How does a nanobody grip a surface where greasy side chains sit among charged groups and exposed backbone? It has to cover the hydrophobic parts closely while finding partners for the polar groups it takes away from water. That is the problem posed by this patch of strands and loops on a cell surface protein from Tannerella serpentiformis.

The target sequence, possibly one domain of the protein: MVEKLGNAPFSLCKNLSQIIVESGNTHYTSVDGVLFNKAKTFLIQYPNGNKRSTYDVPSGVTTIGYSAFWGNSALMSITLPAKLTTIENSAFEDCSGLKSIIVKSKNPPAVDGSSFNGIKLSEVTLYIPKGSRAAYATAPVWKEFKQIVESTVANIVLPEARIYTTKGRLCLSLPHTVLTQVYNLSGGLVHTFRASAGDNSVPLAAGVYIIRAGEYTQKIIVN

The starting nanobody: EVQLLESGGGLVQPGGSLRLSCAASGFDFKDYHMSWVRQAPGKGPEWVSGIHMAYGIKYYADSVKGRFTISRDNSKNTLYLQMNSLRAEDTAVYYCARQDREKRTHDNDYRGQGTLVTVSS

Computed backbone of the complex, before any changes:
């Protein structure tokens, strides 16, 4: 029992979306379908079938448990809190959708070598606090990330997707690089390009357009 | 020999309720996580709900959360599924299943013969 609380039962049931602990349980609790110890310092299990693309681990969590996120393919971005000190074996194993990890701690959490098994770390962007690059570049496992970005801890936030215009320009603020297509009102494709994660600005003649940027669609007016 | 015997199925109208039971024998029931799996005609098996061997931690598929409640009585070696607000899509054979505690995937290693639930409008 105790030895394998991190052996989260049903962890690869692809339709498991919620874990429920009844009120009055003295050992465990659940928040938004995620299983924790009662004190909410230990994240025990994140359900494999949960379809959220982003998740912020609660700020009081110090440990992410054995296989806690194992096999979740929907999660694209995760935020790890400043108090996090430990990531146990296989915690993020086969999280195949993961593209961004935001770590709020200046000190790299201790992480088991198996924690990111099944993830190409070269394709994952690691966001770390300003001034912490040297620590992360030398820490076991963390040093294997090839895309490390320093940011102010208080302001590490992925951009919300927005499509707007300024002065004869199409502007996009995107959480991820996506194929972007610009259509006129007759349905004709006027431009196609890959818009980068973050801020994009391209010239666009005055007119009315429909913009498709991945799953985002918006009608705009360029002046 | 491991045996799991489901009962409590039947014909019910939409919006109705049923309570399924599963009598377990041939193993130490309290030491295993247990689940309910259902299989609709012509479809593959669908995991419905699971329950931790201890501590009352309950696991639900999204399609049944809020309508179904899993429970267990270790003193009677019995697993239960209370099904409320039943819908036509809940029509299936429901199986009681024991979770393999040696495999990391926690696949079922035994399941019963099933009990048929029919929800007919």
């Amino acid at each position: 029992m105790v030895e394998k609380l991190g052996n989260a039962p049903f962890s690869l049931c692809k339709n498991l979306s919620q874990i429920i602990v009844e009120s009055g349980n003295t050992h465990y609790t659940s928040v938004d379908g995620v299983l924790f110890n009662k004190a909410k310092t230990f994240l025990i299990q994140y359900p494999n079938g949960n379809k959220r693309s982003t998740y912020d681990v609660p700020s009081g969590v110090t440990t992410i448990g054995y296989s806690a996120f194992w096999g979740n393919s929907a999660l694209m971005s995760i935020t790890l809190p400043a108090k996090l000190t430990t990531i146990e074996n296989s915690a993020f194993e086969d999280c195949s959708g993961l593209k961004s990890i935001i770590v709020k701690s200046k000190n790299p959490p201790a992480v088991d070598g198996s924690s990111f098994n099944g993830i190409k770390l070269s394709e994952v962007t690691l966001y770390i606090p300003k001034g912490s690059r040297a620590a992360y570049a030398t820490a076991p496992v963390w040093k294997e990330f090839k895309q490390i970005v320093e940011s102010t801890v208080a302001n590490i936030v992925l951009p919300e997707a927005r499509i707007y215009t300024t002065k004869g320009r199409l502007c996009l603020s995107l959480p991820h690089t996506v194929l972007t297509q610009v259509y006129n009102l007759s349905g004709g494709l006027v431009h196609t390009f890959r818009a980068s994660a973050g801020d994009n600005s391209v010239p666009l003649a005055a007119g009315v357009y429909i913009i498709r940027a991945g799953e985002y669609t918006q009608k705009i007016i360029v002046n | 020999e491991v045996q799991l015997l489901e009962s409590g199925g039947g014909l019910v109208q939409p919006g109705g309720s049923l309570r399924l039971s599963c009598a377990a024998s041939g193993f130490d029931f309290k030491d295993y996580h247990m689940s309910w799996v259902r299989q609709a005609p012509g479809k593959g098996p669908e995991w419905v709900s699971g329950i931790h061997m201890a501590y009352g931690i309950k696991y639900y598929a999204d399609s049944v959360k809020g309508r179904f409640t899993i429970s267990r009585d270790n003193s009677k070696n019995t697993l239960y599924l209370q099904m409320n607000s039943l819908r036509a899509e809940d029509t299936a054979v429901y199986y009681c299943a024991r979770q393999d505690r040696e495999k990391r995937t926690h696949d079922n290693d035994y399941r019963g013969q099933g009990t048929l639930v029919t929800v007919s409008s």

Residues are numbered sequentially along each chain, not by an antibody scheme. All structures and outcomes here are a model's predictions, plausible but unverified by experiment. Each design is made from, and ranked against, the best so far, called the parent. Mutations are always in the binder.

## Design 1: H52S/R104Y

If the binder carried H52S/R104Y, would it bind more strongly? No, predicted binding stays about the same, and the parent is kept. In CDR3, Arg104 hydrogen-bonds to target Ser67 and Ser90 and forms a salt bridge with Glu93, whereas tyrosine only grazes Trp70. Position 52 makes little contact either way. The pose shifts, and the contacts don't explain why these losses cost so little.

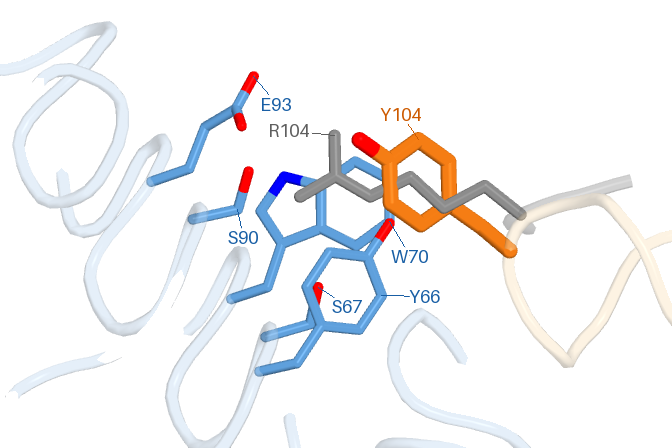
R104Y near target Ser67, Trp70, Ser90 and Glu93, with the old side chain gray, the new one orange and target residues blue. The close-ups each come from a single predicted structure, whose polar contacts are dashed; the text goes by what most predictions agree on, which may be fewer bonds.

## Design 2: I57L/H106N

Would I57L/H106N be worth keeping? Yes, predicted binding improves, and this becomes the parent. In CDR2, Leu57 still rests against target Tyr28 and Leu35 but leaves Val21. In CDR3, Asn106 trades histidine's packing on target Asn7 and Pro9 for hydrogen bonds to the backbone of Phe10 and Ser11. An amide suits exposed backbone, but the pose also shifts, and neither mutation can take sole credit.

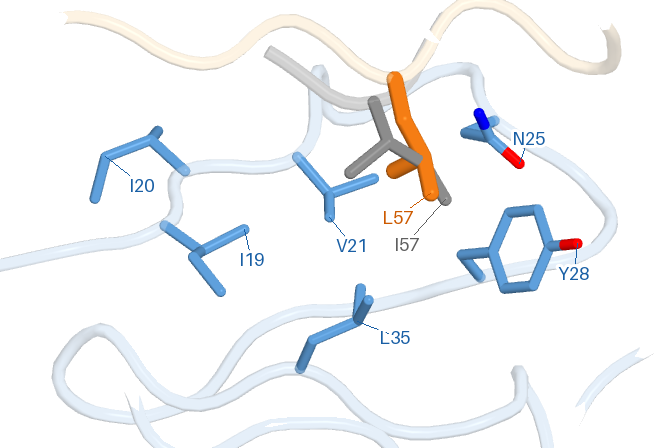
I57L beside target Val21, Tyr28 and Leu35.

## Design 3: Y55G

Does binding rise after Y55G? No, it is predicted to fall. The binder's Tyr55 lies against target His27 and Tyr28, and its backbone hydrogen-bonds to Asn25. Neighboring Gly56 takes over that bond, so the missing ring is the likely cost.

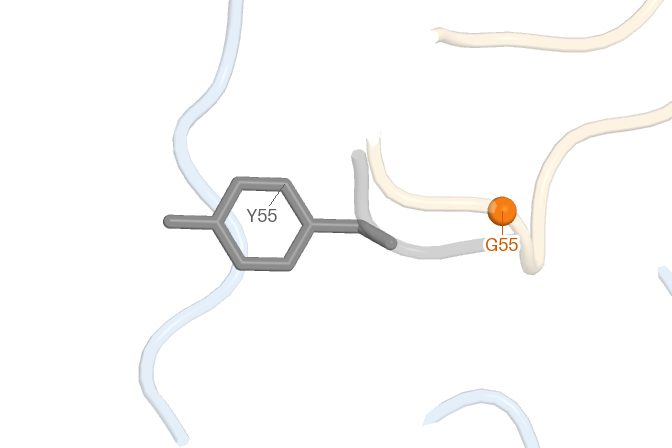
Y55G, with the old binder laid onto the new pose and no target residue close enough to draw.

## Design 4: G56S/R104Q

Would G56S/R104Q mature affinity? No, it erodes modelled affinity. Gln104 hydrogen-bonds to target Ser11, Tyr66 and Ser67 but gives up the Glu93 salt bridge. Ser56 makes no lasting contact, and binder Tyr55 loses its bond to target Asn25. Losing either the charge or glycine's flexibility could be responsible.

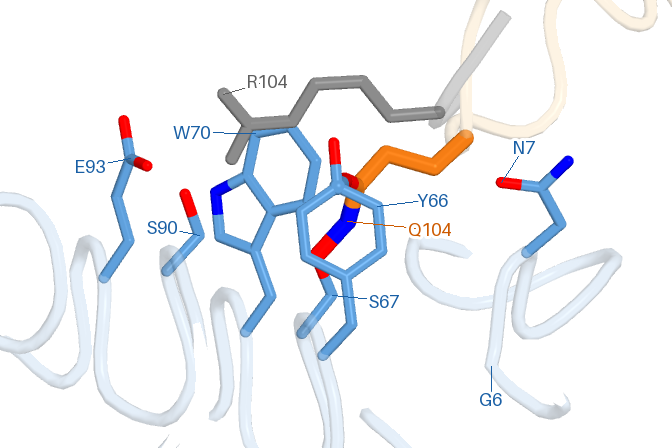
R104Q near target Tyr66, Ser67, Trp70 and Glu93.

## Design 5: D31S/Y55S

Would D31S/Y55S be a step backward? Yes, computed binding worsens. Position 31 has no stable contact before or after. Ser55 still touches target Tyr28 but loses His27 and Asn25, again suggesting that a small residue cannot replace the ring.

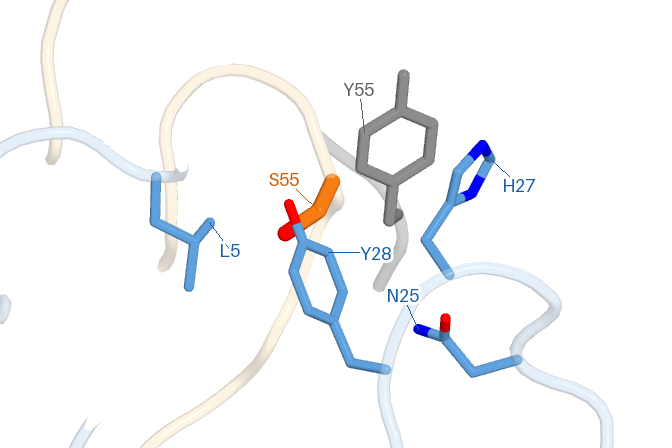
Y55S beside target Asn25, His27 and Tyr28.

## Design 6: R104Y

Would R104Y alone strengthen binding? No, it is expected to weaken it. Arginine lies against target Tyr66 and Trp70 and pairs with Glu93, while tyrosine moves to Asn7, Ala8 and Pro9. A long cation probably suits that aromatic, acidic patch better than a neutral ring does.

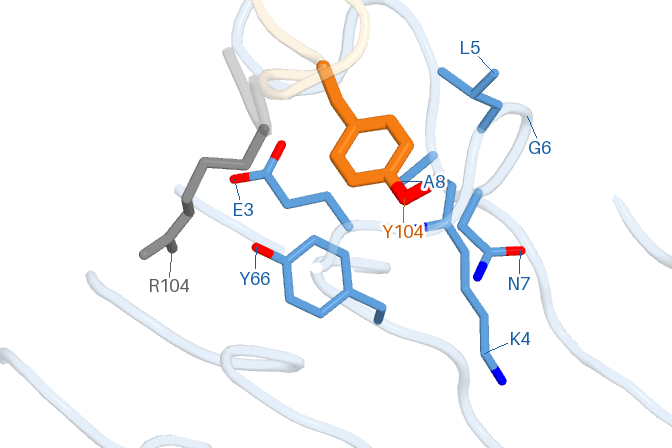
R104Y near target Asn7, Ala8 and Tyr66.

## Design 7: Y59I

Is Y59I worth adopting? No, predicted binding declines sharply. The binder's Tyr59 nestles against target Phe10 and Ile19, and with isoleucine the model finds no reliable pose. A shorter, branched side chain may be unable to fill the space of a flat ring.

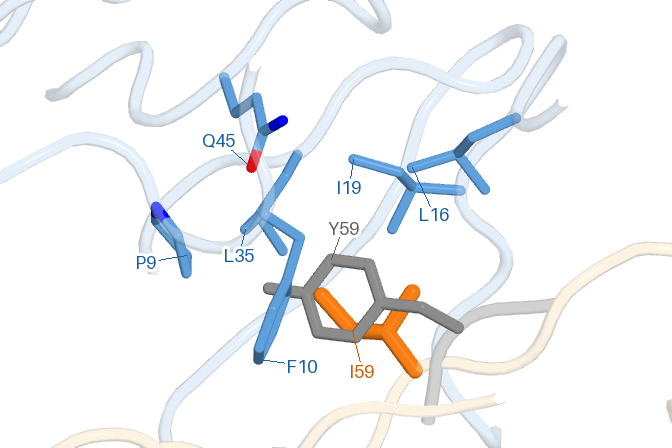
Y59I among target Pro9, Phe10, Leu16 and Ile19.

## Design 8: H52I/Y59V

Does binding rise with H52I/Y59V? No, it falls in the model. Val59 retains contact with target Phe10 and Ile19, and Ile52 reaches target Leu5 and Phe10, where histidine only brushed Pro9. That extra packing may not make up for the smaller residue at 59.

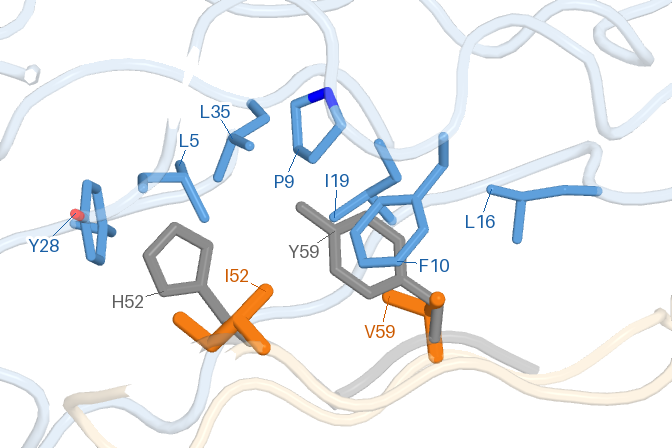
H52I and Y59V near target Leu5, Phe10 and Ile19.

## Design 9: G50D/Y55V

Is G50D/Y55V an affinity-maturing change? No, predicted affinity drops steeply, leaving no dependable pose. Valine removes the ring at 55, while aspartate puts a charge where binder Gly50 skims target Phe10. Either could hurt.

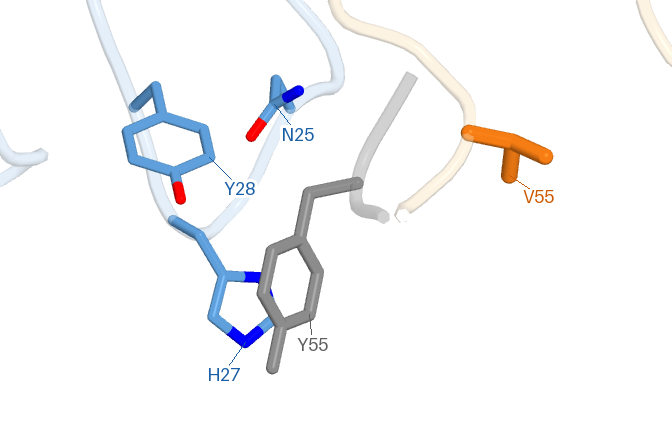
Y55V laid onto the parent's pose, near target Asn25, His27 and Tyr28.

## Design 10: L57M

Would L57M set the binder back? Yes, modelled binding worsens greatly, and the pose becomes uncertain. Leucine fits against target Tyr28 and Leu35. Methionine is also hydrophobic but longer and more flexible, so shape may matter, though the contacts don't explain so large a drop.

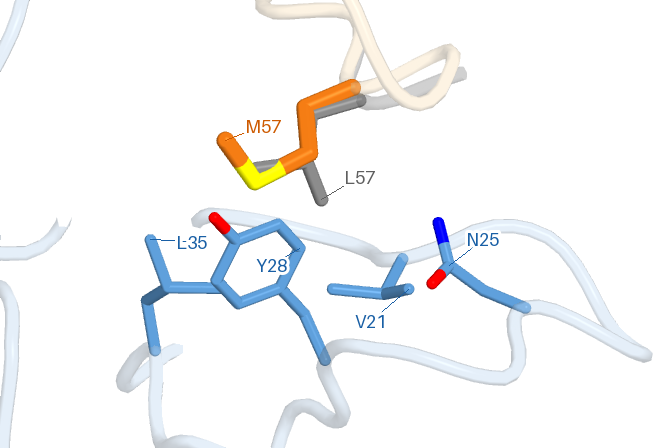
L57M beside target Val21, Tyr28 and Leu35.

## Design 11: S35E/G50M

If the binder carried S35E/G50M, would it hold on more tightly? No, predicted binding is far weaker, with no convincing pose. Both original residues are tiny and lightly touch target Phe10. Larger ones plausibly crowd that ring, and glutamate may also bury a charge.

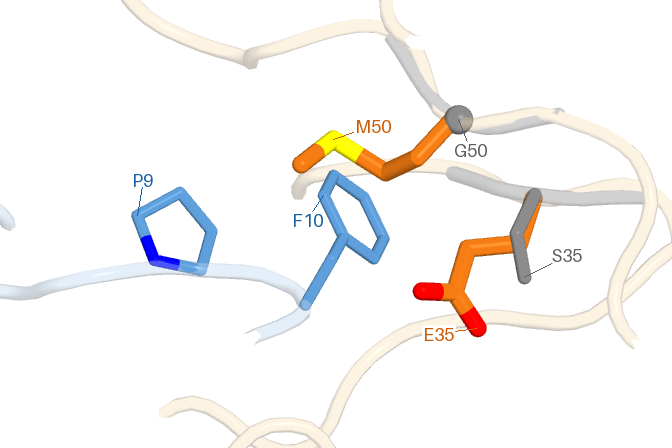
S35E and G50M laid onto the parent's pose, near target Pro9 and Phe10.

## Design 12: D31S/Y55R

Would D31S/Y55R be worth keeping? No, computed binding declines severely, and the model cannot settle on a pose. Design 5 shares D31S and suffers less, which suggests that charged arginine suits the surface at target His27 and Tyr28 even less than serine does.

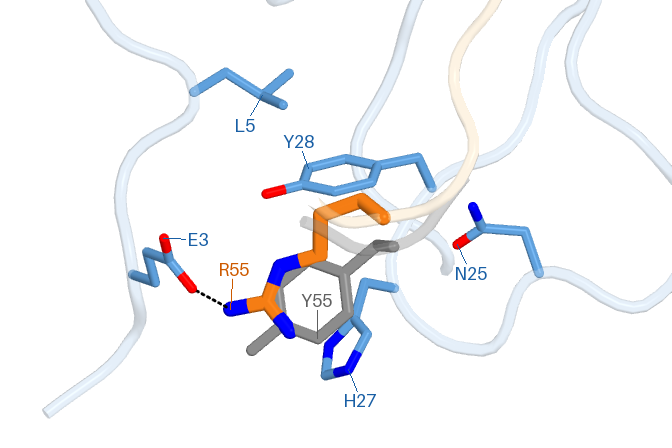
Y55R near target Leu5, His27 and Tyr28.

## Design 13: Y55G/R104F

Does binding rise after Y55G/R104F? No, it is predicted to plunge, with no trustworthy pose. Y55G alone is milder, so phenylalanine appears to add damage, perhaps because it cannot pair with target Glu93.

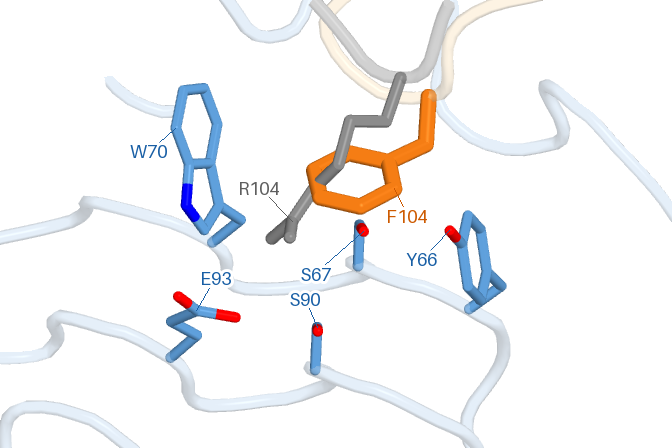
R104F near target Tyr66, Trp70 and Glu93.

## Design 14: L57V/R104Y

Would L57V/R104Y mature affinity? No, modelled affinity erodes badly, and the pose is unresolved. R104Y alone costs less, which implicates valine as well. One carbon shorter than leucine, it may struggle to reach target Tyr28 and Leu35.

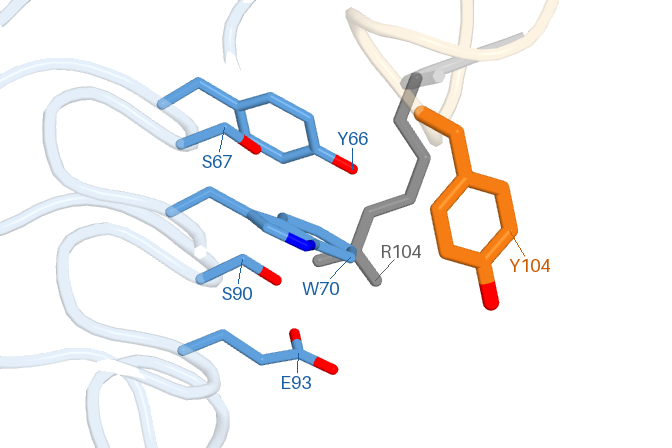
R104Y with target Tyr66, Trp70 and Glu93.

## Design 15: Y59L

Is Y59L a step backward? Yes, predicted binding worsens. Leucine touches target Phe10 and Ile19 just as tyrosine does, but presumably covers them less fully. It fares better than isoleucine, hinting that shape counts alongside hydrophobicity.

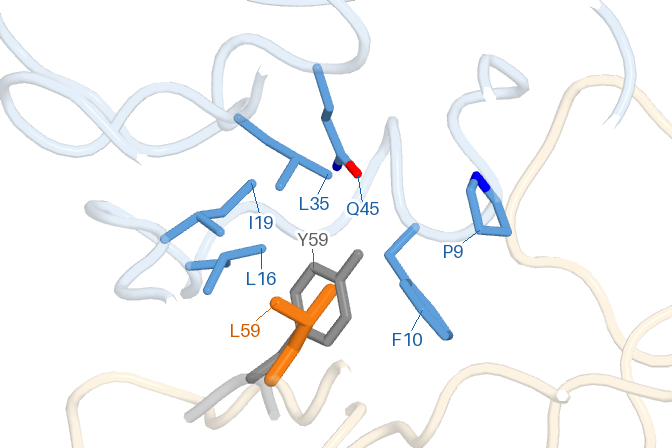
Y59L among target Pro9, Phe10, Leu16 and Ile19.

## Design 16: K58F

If the binder carried K58F, would binding get stronger? Yes, it is predicted to get much stronger, and this becomes the parent. Lys58 forms a salt bridge with target Glu22. Phenylalanine instead lies across Ile20 and Glu22 and restores a backbone hydrogen bond to Ile20 that was lost in design 2.

Nearby, binder Gly56 and Tyr60 gain backbone-to-backbone bonds with target Glu22 and Ser17, respectively. The ring probably helps CDR2 zip along the target's strand by covering hydrophobic surface and sheltering those bonds from water. The gain comes even though binder Arg104 also loses its salt bridge to target Glu93.

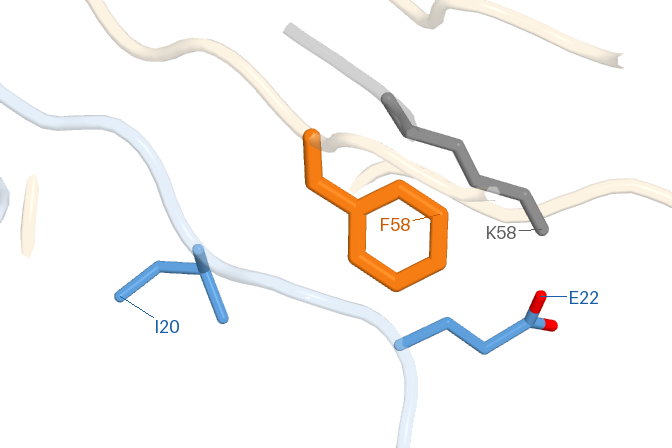
K58F beside target Ile20 and Glu22.

## Design 17: M34V/Y59R

Is M34V/Y59R worth adopting? No, expected binding declines steeply, and no reliable pose emerges. In this parent, Tyr59 contacts target Pro9, Phe10, Leu16 and Ile19 and hydrogen-bonds to Gln45. Arginine would bring a charge into that largely greasy pocket. Binder Met34 only grazes target Phe10, though its replacement may contribute too.

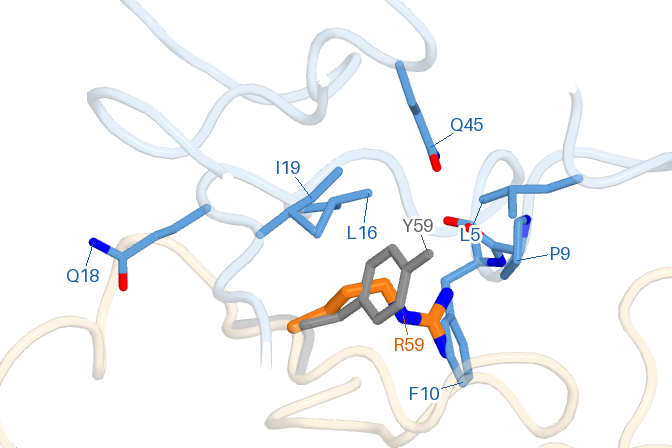
Y59R laid onto the parent's pose, among target Pro9, Phe10, Leu16, Ile19 and Gln45.

## What this target wants

The best of the series is design 16, which carries I57L/K58F/H106N and is predicted to bind far better than the start.

Its sequence: EVQLLESGGGLVQPGGSLRLSCAASGFDFKDYHMSWVRQAPGKGPEWVSGIHMAYGLFYYADSVKGRFTISRDNSKNTLYLQMNSLRAEDTAVYYCARQDREKRTNDNDYRGQGTLVTVSS

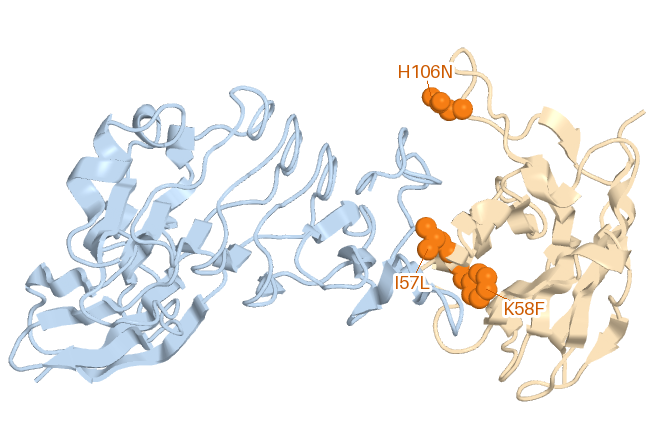
The final complex, with the target pale blue, the binder pale orange and side chains that differ from the start as orange spheres.

The predictions favor an interface carried by binder residues 55 to 60, whose backbone pairs with the target between Ser17 and Glu22. They prefer tyrosine at 55 and leucine at 57 against target Tyr28, phenylalanine at 58 over target Ile20, and tyrosine at 59 in the pocket beside target Phe10. The binder's His33, Trp47 and Gln99 also surround that ring, though no design varies them.

Preferences in CDR3 are less certain. Asn106 arrives only together with Leu57, and although replacing Arg104 never helps, neither CDR3 residue is among the final design's main contacts.

The predictions argue against removing the rings at 55 and 59, or swapping Leu57 for methionine or valine. On the evidence of paired mutations, they also disfavor bulk or charge at binder positions 35 and 50, where small residues seem to leave room for the target's Phe10.